Scientist: How does a nanobody grip a mostly helical surface where aliphatic and aromatic side chains mingle with histidines and other polar groups? That is the problem at this site on the flagellar protein FliT.

The target sequence is: MSESSLLAELTLLETQLRDLSSAQSFEGLLSLLNAKHDFIHDLDVSIMNDDEKQAFISFSQTHYDVMLSIKAIREETLEELKGRSSAKKKVRQYKGVQNSAG

The starting nanobody is: QVQLVESGGGLVQAGGSLRLACIASGRTDSILEMAWFRQAPGKEREFVAAIIVFFGLTYYGESVKGRFTISRDNAKNTVYLQMNRLKPEDTAVYFCAAGRKLNLNGDDLGKFDFWGQGTQVTVSS

The predicted pose of the binder on its target:
Amino acid sequence: MSESSLLAELTLLETQLRDLSSAQSFEGLLSLLNAKHDFIHDLDVSIMNDDEKQAFISFSQTHYDVMLSIKAIREETLEELKGRSSAKKKVRQYKGVQNSAG
Amino acid sequence: QVQLVESGGGLVQAGGSLRLACIASGRTDSILEMAWFRQAPGKEREFVAAIIVFFGLTYYGESVKGRFTISRDNAKNTVYLQMNRLKPEDTAVYFCAAGRKLNLNGDDLGKFDFWGQGTQVTVSS
């Protein structure tokens, strides 16, 4: 692996994403993506060679899948919290039912 | 299913500017790349510019590099093409395209799943 190669860095990043996703390490995924944010968003596609383009395409598809997984976990967590909050509201609303006409 | 609607075309003098817009509607959450293409009478469709939606990264065809800028407003699901220093050879129908997979080779039209109907740009001398 070349130390200065964009190809090597994209390949490593994709492997790290796959490994953390398989381990269901939500915190690990967020930590990695935050650490690599500037690297990803400062890429210049116009100067990539064919191998680098293929690595970027593969990484981008993996990144998209990871972001969908994170979104799904967040939605499940929010629904559980809403369920707990709804139960608390039902208890308070039940005790104050006679006031709901206002 | 995604619908793309272009606007902003028209007649402009050489050296002038136009701004095209492409509004995406429908199931846009799966779109990874959006692009502009153009087709002059009797010629093949030519790649103009693309934007990688999730990262905001852009790239351009050689004939427009430095004169055209592609950008996106995520809140409105709208992609723009700012065209500056227009030349008569920029006269064409401009098409918006969207793909559910990345395609960093603008010559591969088959990787774009959705196309608009196009907007005419005419640059007079």

Colleague: Every structure and outcome here is a model's prediction, plausible but not checked by experiment. Numbering runs sequentially along each chain, without an antibody scheme. The binder's CDR2 loop spans the site from target I40 to M67, CDR3 lies against the area around target I57, and CDR1 reaches target Y64.

Scientist: The first round changes the binder's I to Y at position 52, F to Q at 55 and L to Y at 104. What happens?

Colleague: It scores below the start, which remains the running best. All three original side chains touch target F56, and binder F55 also lies against target I40, H41, F59, S60 and H63. The variant has no reliable placement, and no substitution can be singled out.

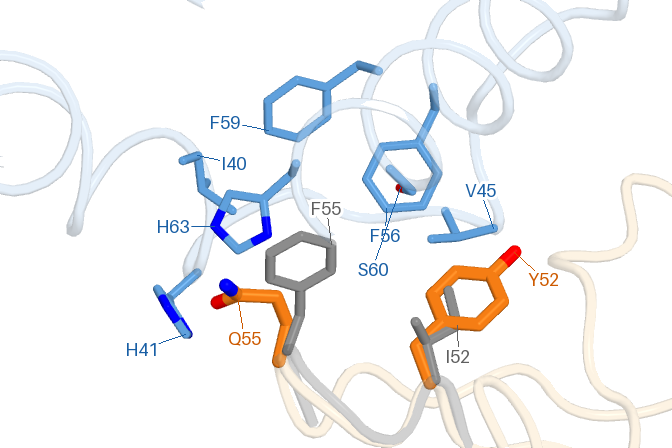
Binder F to Q at 55 and I to Y at 52, overlaid on the earlier pose near target F56, with old side chains gray, new ones orange and target residues blue. Each close-up shows one of several predicted models, with close polar atoms joined by dashes; a bond that most other predictions lack is treated as absent in the text.

Scientist: What about D to K at position 29 with F to L at 55?

Colleague: That ranks lower too. Binder D29 only grazes target Y64, so losing the well-packed ring at 55 is the likelier cause, though the new contacts are uncertain.

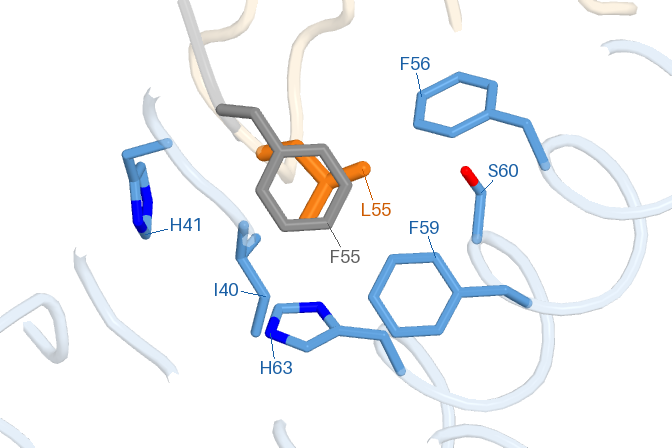
Binder F to L at 55, among target I40, F56, F59 and H63.

Scientist: And F to M at position 54 with L to T at 109?

Colleague: Predicted affinity rises, and both enter the running best. Binder F54 rests on target H63 and M67, whereas methionine rests on H63 and Y64, perhaps because a flexible chain fits better against those rings. Binder position 109 has no lasting contact before or after, but its contribution cannot be separated out.

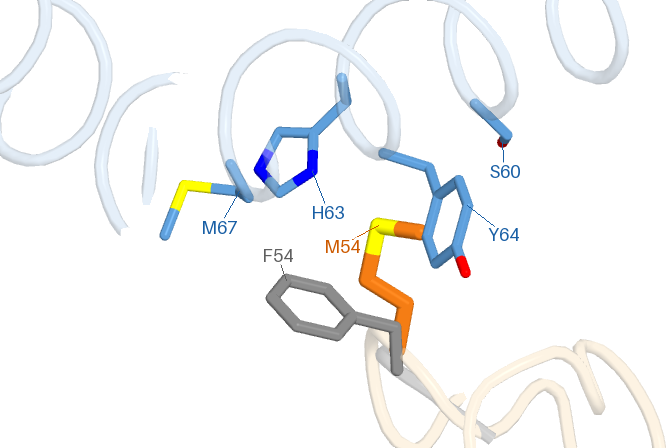
Binder F to M at 54, beside target H63, Y64 and M67.

Scientist: From there, what do F to L at position 55 and L to W at 57 do?

Colleague: They bring a large predicted loss. Binder L57 sits against target H41, L43 and F56, sharing the last with binder F55. Shrinking one while enlarging the other may spoil that fit, but no dependable pose emerges to show it.

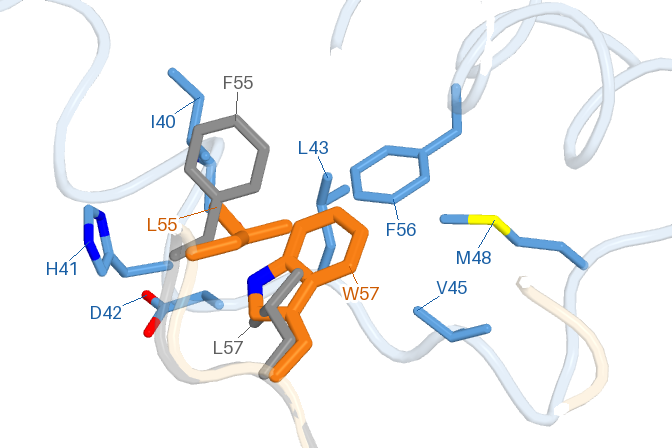
Binder F to L at 55 and L to W at 57, overlaid on the earlier pose near target H41, L43 and F56.

Scientist: Next come D to N at position 29, L to N at 104 and N to G at 105.

Colleague: The variant ranks far lower, and its placement is unclear. In the running best, binder D29 makes a backbone hydrogen bond with target Y64, while binder N105 has no stable contact. Binder L104 covers target V45, K53, F56 and I57, a largely nonpolar patch that probably suits an amide poorly.

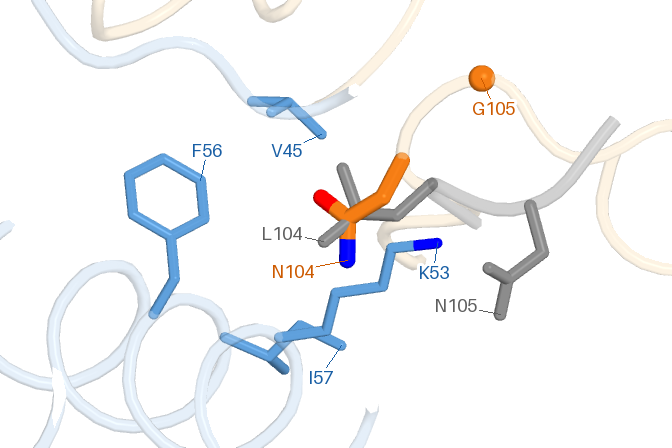
Binder L to N at 104 and N to G at 105, overlaid on the earlier pose by target V45, K53, F56 and I57.

Scientist: How about L to P at position 32, V to P at 53 and F to Y at 55?

Colleague: Predicted affinity falls sharply. Binder L32 leans on target Y64, and binder V53, without a steady contact itself, sits between CDR2 residues that have them. Proline restricts the backbone and could distort either loop. With no trustworthy pose, this round cannot separate that from the tyrosine's effect.

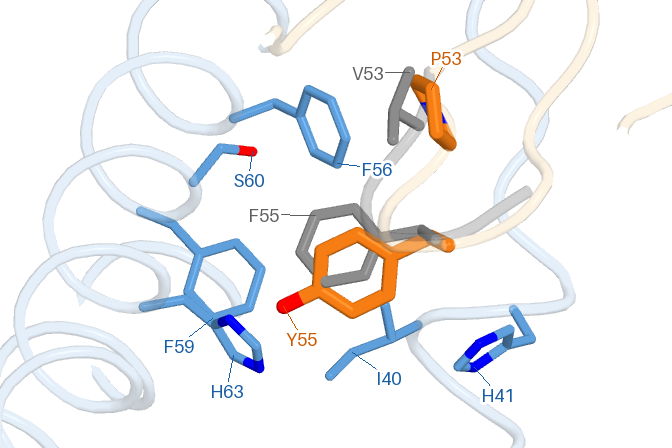
Binder F to Y at 55 and V to P at 53, overlaid on the earlier pose near target F56, S60 and H63.

Scientist: What follows from M to N at position 54 and F to I at 55?

Colleague: The pair scores far below the running best. Binder M54's packing against target H63 and Y64 is at stake, along with binder F55's broad contact. A short amide and a branched aliphatic chain may cover less of that surface, although where they sit is unresolved.

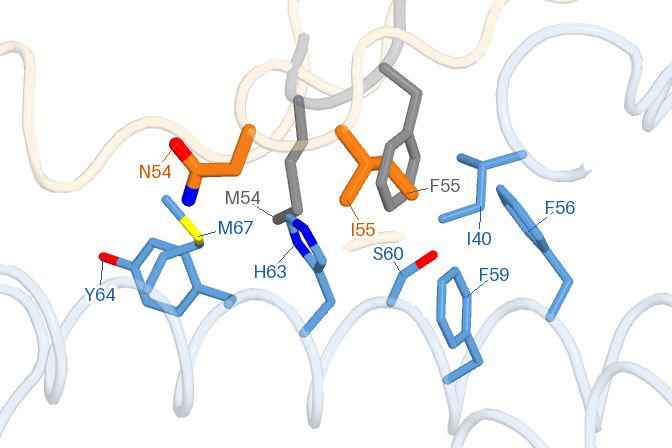
Binder F to I at 55 and M to N at 54, near target F56, F59, H63 and Y64.

Scientist: Suppose F to Y at position 55 comes with L to F at both 102 and 104.

Colleague: That is another large predicted loss, with no settled pose. Both binder leucines nestle against target F56 and I57, where rigid rings might crowd the helix. Again, the tyrosine's share is unknown.

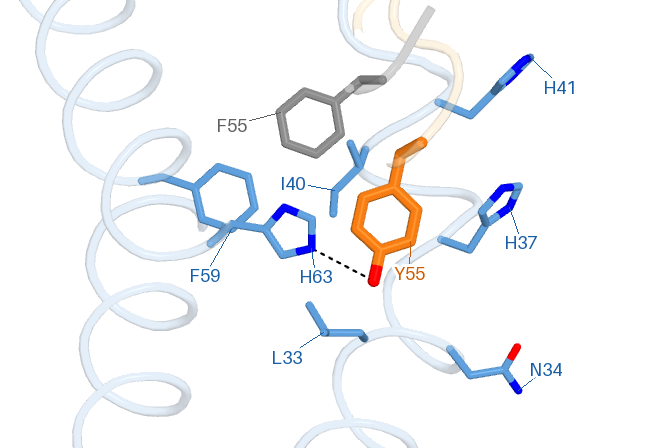
Binder F to Y at 55, with target H37, I40, H41, F59 and H63.

Scientist: And M to S at position 54 alone?

Colleague: It ranks far lower and cannot be placed reliably. Serine is probably too short and polar to replace methionine against target H63 and Y64.

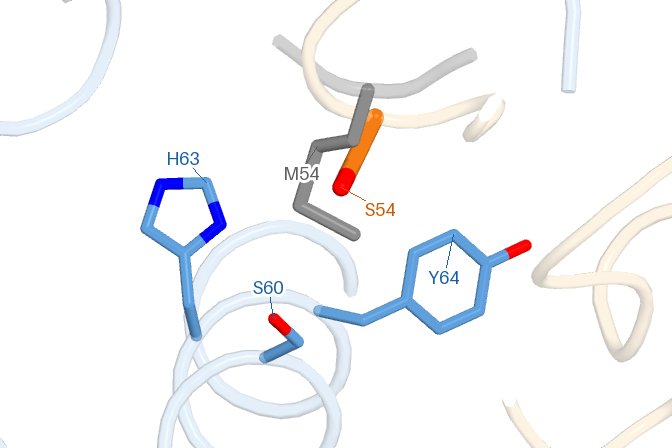
Binder M to S at 54, beside target S60, H63 and Y64.

Scientist: What of M to L at position 54?

Colleague: It scores about level with the running best, so methionine stays. Leucine keeps the contact with target Y64 but gives up H63. Taken with serine, this suggests that nonpolar bulk matters more here than methionine's exact shape.

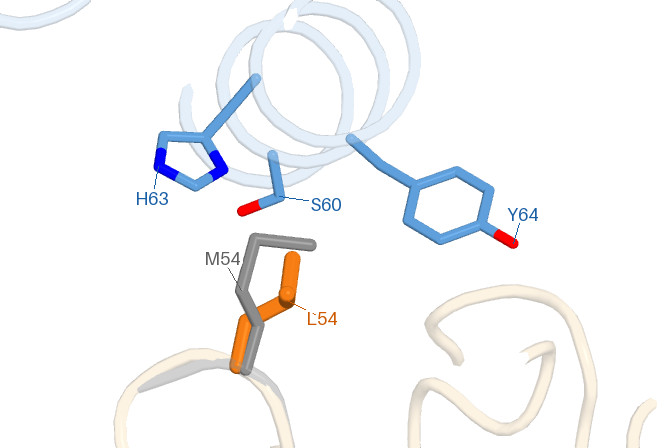
Binder M to L at 54, beside target S60, H63 and Y64.

Scientist: Now take D to E at position 29, I to V at 52 and L to F at 104.

Colleague: Predicted affinity falls steeply, and the new arrangement is uncertain. Binder D29 bonds to target Y64 through backbone, while binder I52 and L104 both meet target F56. Valine could leave a gap and phenylalanine could clash, but neither effect is isolated.

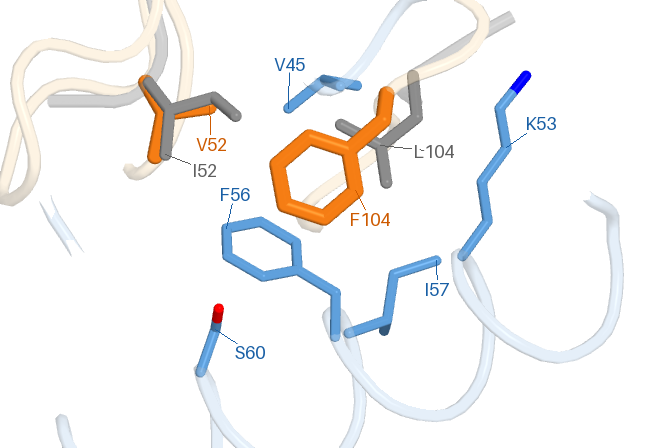
Binder L to F at 104 and I to V at 52, overlaid on the earlier pose near target V45, F56 and I57.

Scientist: How does I to N at position 52 fare by itself?

Colleague: Far below the running best, with no convincing pose. Isoleucine presses on the ring of target F56. Asparagine is similar in size but polar, so the position appears to need a hydrophobic surface.

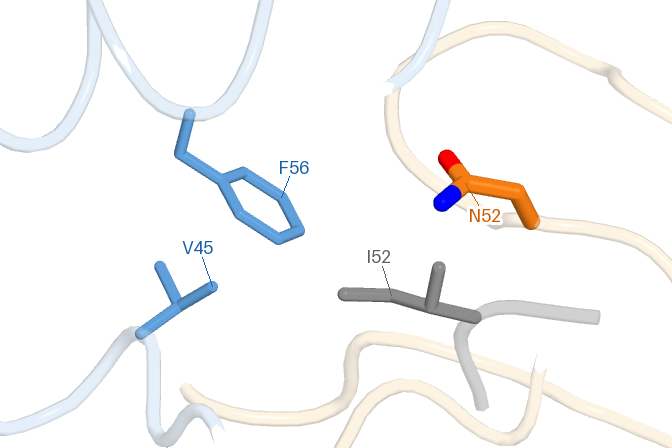
Binder I to N at 52, next to target V45 and F56.

Scientist: And L to K at position 32?

Colleague: A predicted gain, which makes it the running best. Leucine lies against target Y64, whereas lysine only brushes target Q61 and Y64, and binder D29 loses its backbone hydrogen bond. These contacts do not explain the improvement.

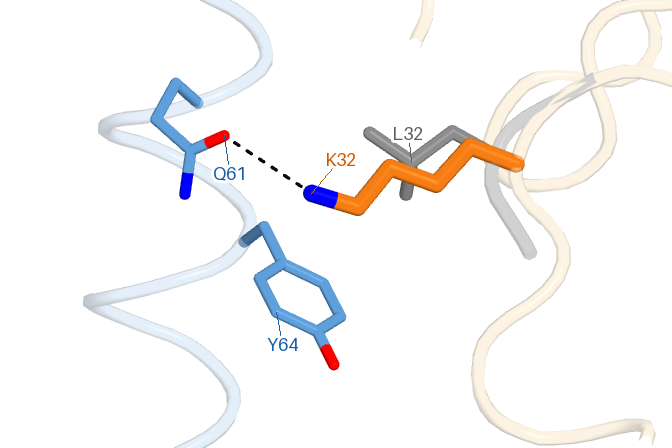
Binder L to K at 32, near target Q61 and Y64.

Scientist: What about M to E at position 54, L to Y at 102 and N to F at 103?

Colleague: That ranks far lower. Beforehand, binder M54 meets target H63 and Y64, binder L102 meets target F56, and binder N103 skims target I57. Burying a charge or adding bulky rings could each be costly, but the variant's pose is too uncertain to say.

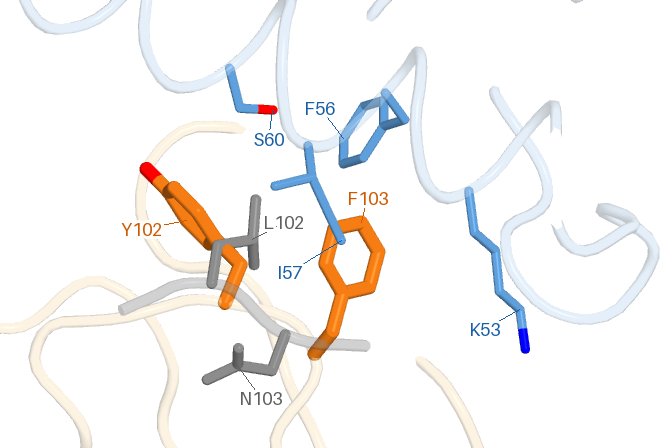
Binder L to Y at 102 and N to F at 103, overlaid on the earlier pose by target K53, F56 and I57.

Scientist: What does Y to G at position 59 do?

Colleague: It causes a large predicted loss and leaves no clear placement. Binder Y59 covers target V45. Glycine removes that side chain and may also loosen the backbone beside CDR2.

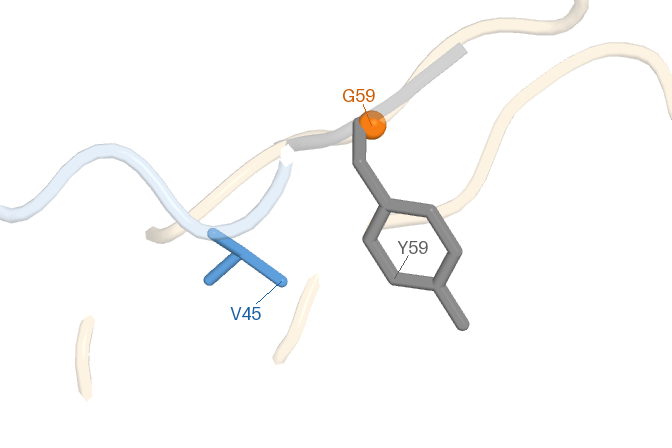
Binder Y to G at 59, overlaid on the earlier pose beside target V45.

Scientist: And F to Y at position 55, K to E at 101 and G to S at 110?

Colleague: This scores above the running best, and all three are kept. Tyrosine retains the phenylalanine's packing and adds hydrogen bonds to target S60 and H63, while binder M54 gains contact with target M67. Binder positions 101 and 110 have no persistent contact either way. The hydroxyl is a plausible reason, but it is not isolated, and tyrosine also appears in two heavy losses, so its companions seem to matter.

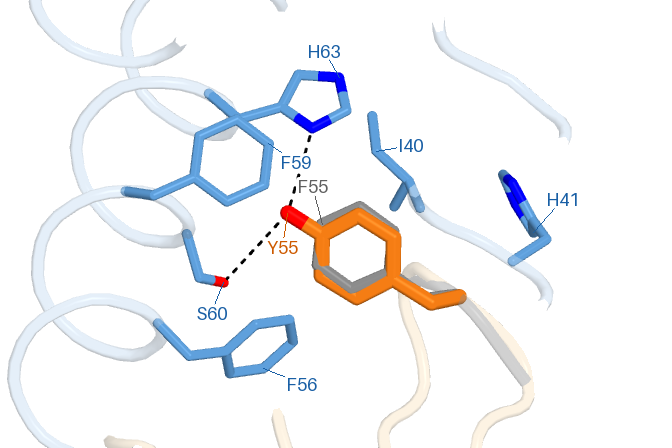
Binder F to Y at 55, among target I40, H41, F56, F59, S60 and H63.

Scientist: Which design is best overall?

Colleague: That one, which ranks far higher than the start and has a confidently modelled interface. It carries K32, M54, Y55, E101, T109 and S110.

Its sequence is: QVQLVESGGGLVQAGGSLRLACIASGRTDSIKEMAWFRQAPGKEREFVAAIIVMYGLTYYGESVKGRFTISRDNAKNTVYLQMNRLKPEDTAVYFCAAGRELNLNGDDTSKFDFWGQGTQVTVSS

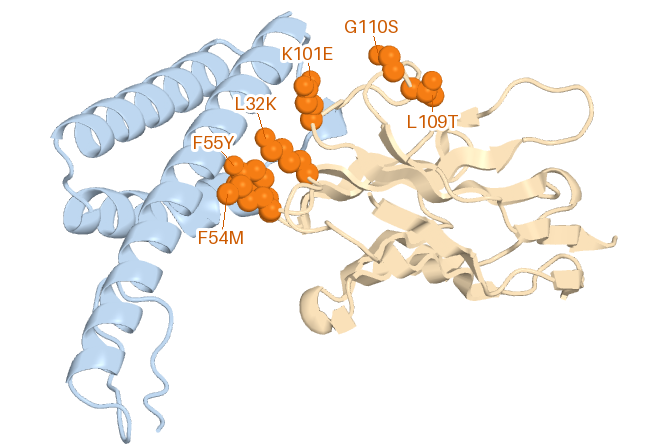
The final complex, with the target pale blue, the binder pale orange and side chains that differ from the start as orange spheres.

Scientist: So what does this target want from a binder?

Colleague: The predictions favor aliphatic side chains around target F56, supplied by binder I52, L57, L102 and L104, with the last also making a backbone hydrogen bond to target K53. They favor an aromatic ring at binder 55, where tyrosine can bond to target S60 and H63, methionine or leucine at binder 54, and binder Y59 over target V45. Lysine suits binder 32, where in the final model it bonds to target Q61 and rests on Y64.

They argue most directly against small polar residues at binder 52 or 54 and glycine at 59. Prolines in these loops, a nonaromatic residue at 55, and rings replacing the interface leucines also look unfavorable, though only on the evidence of combined substitutions.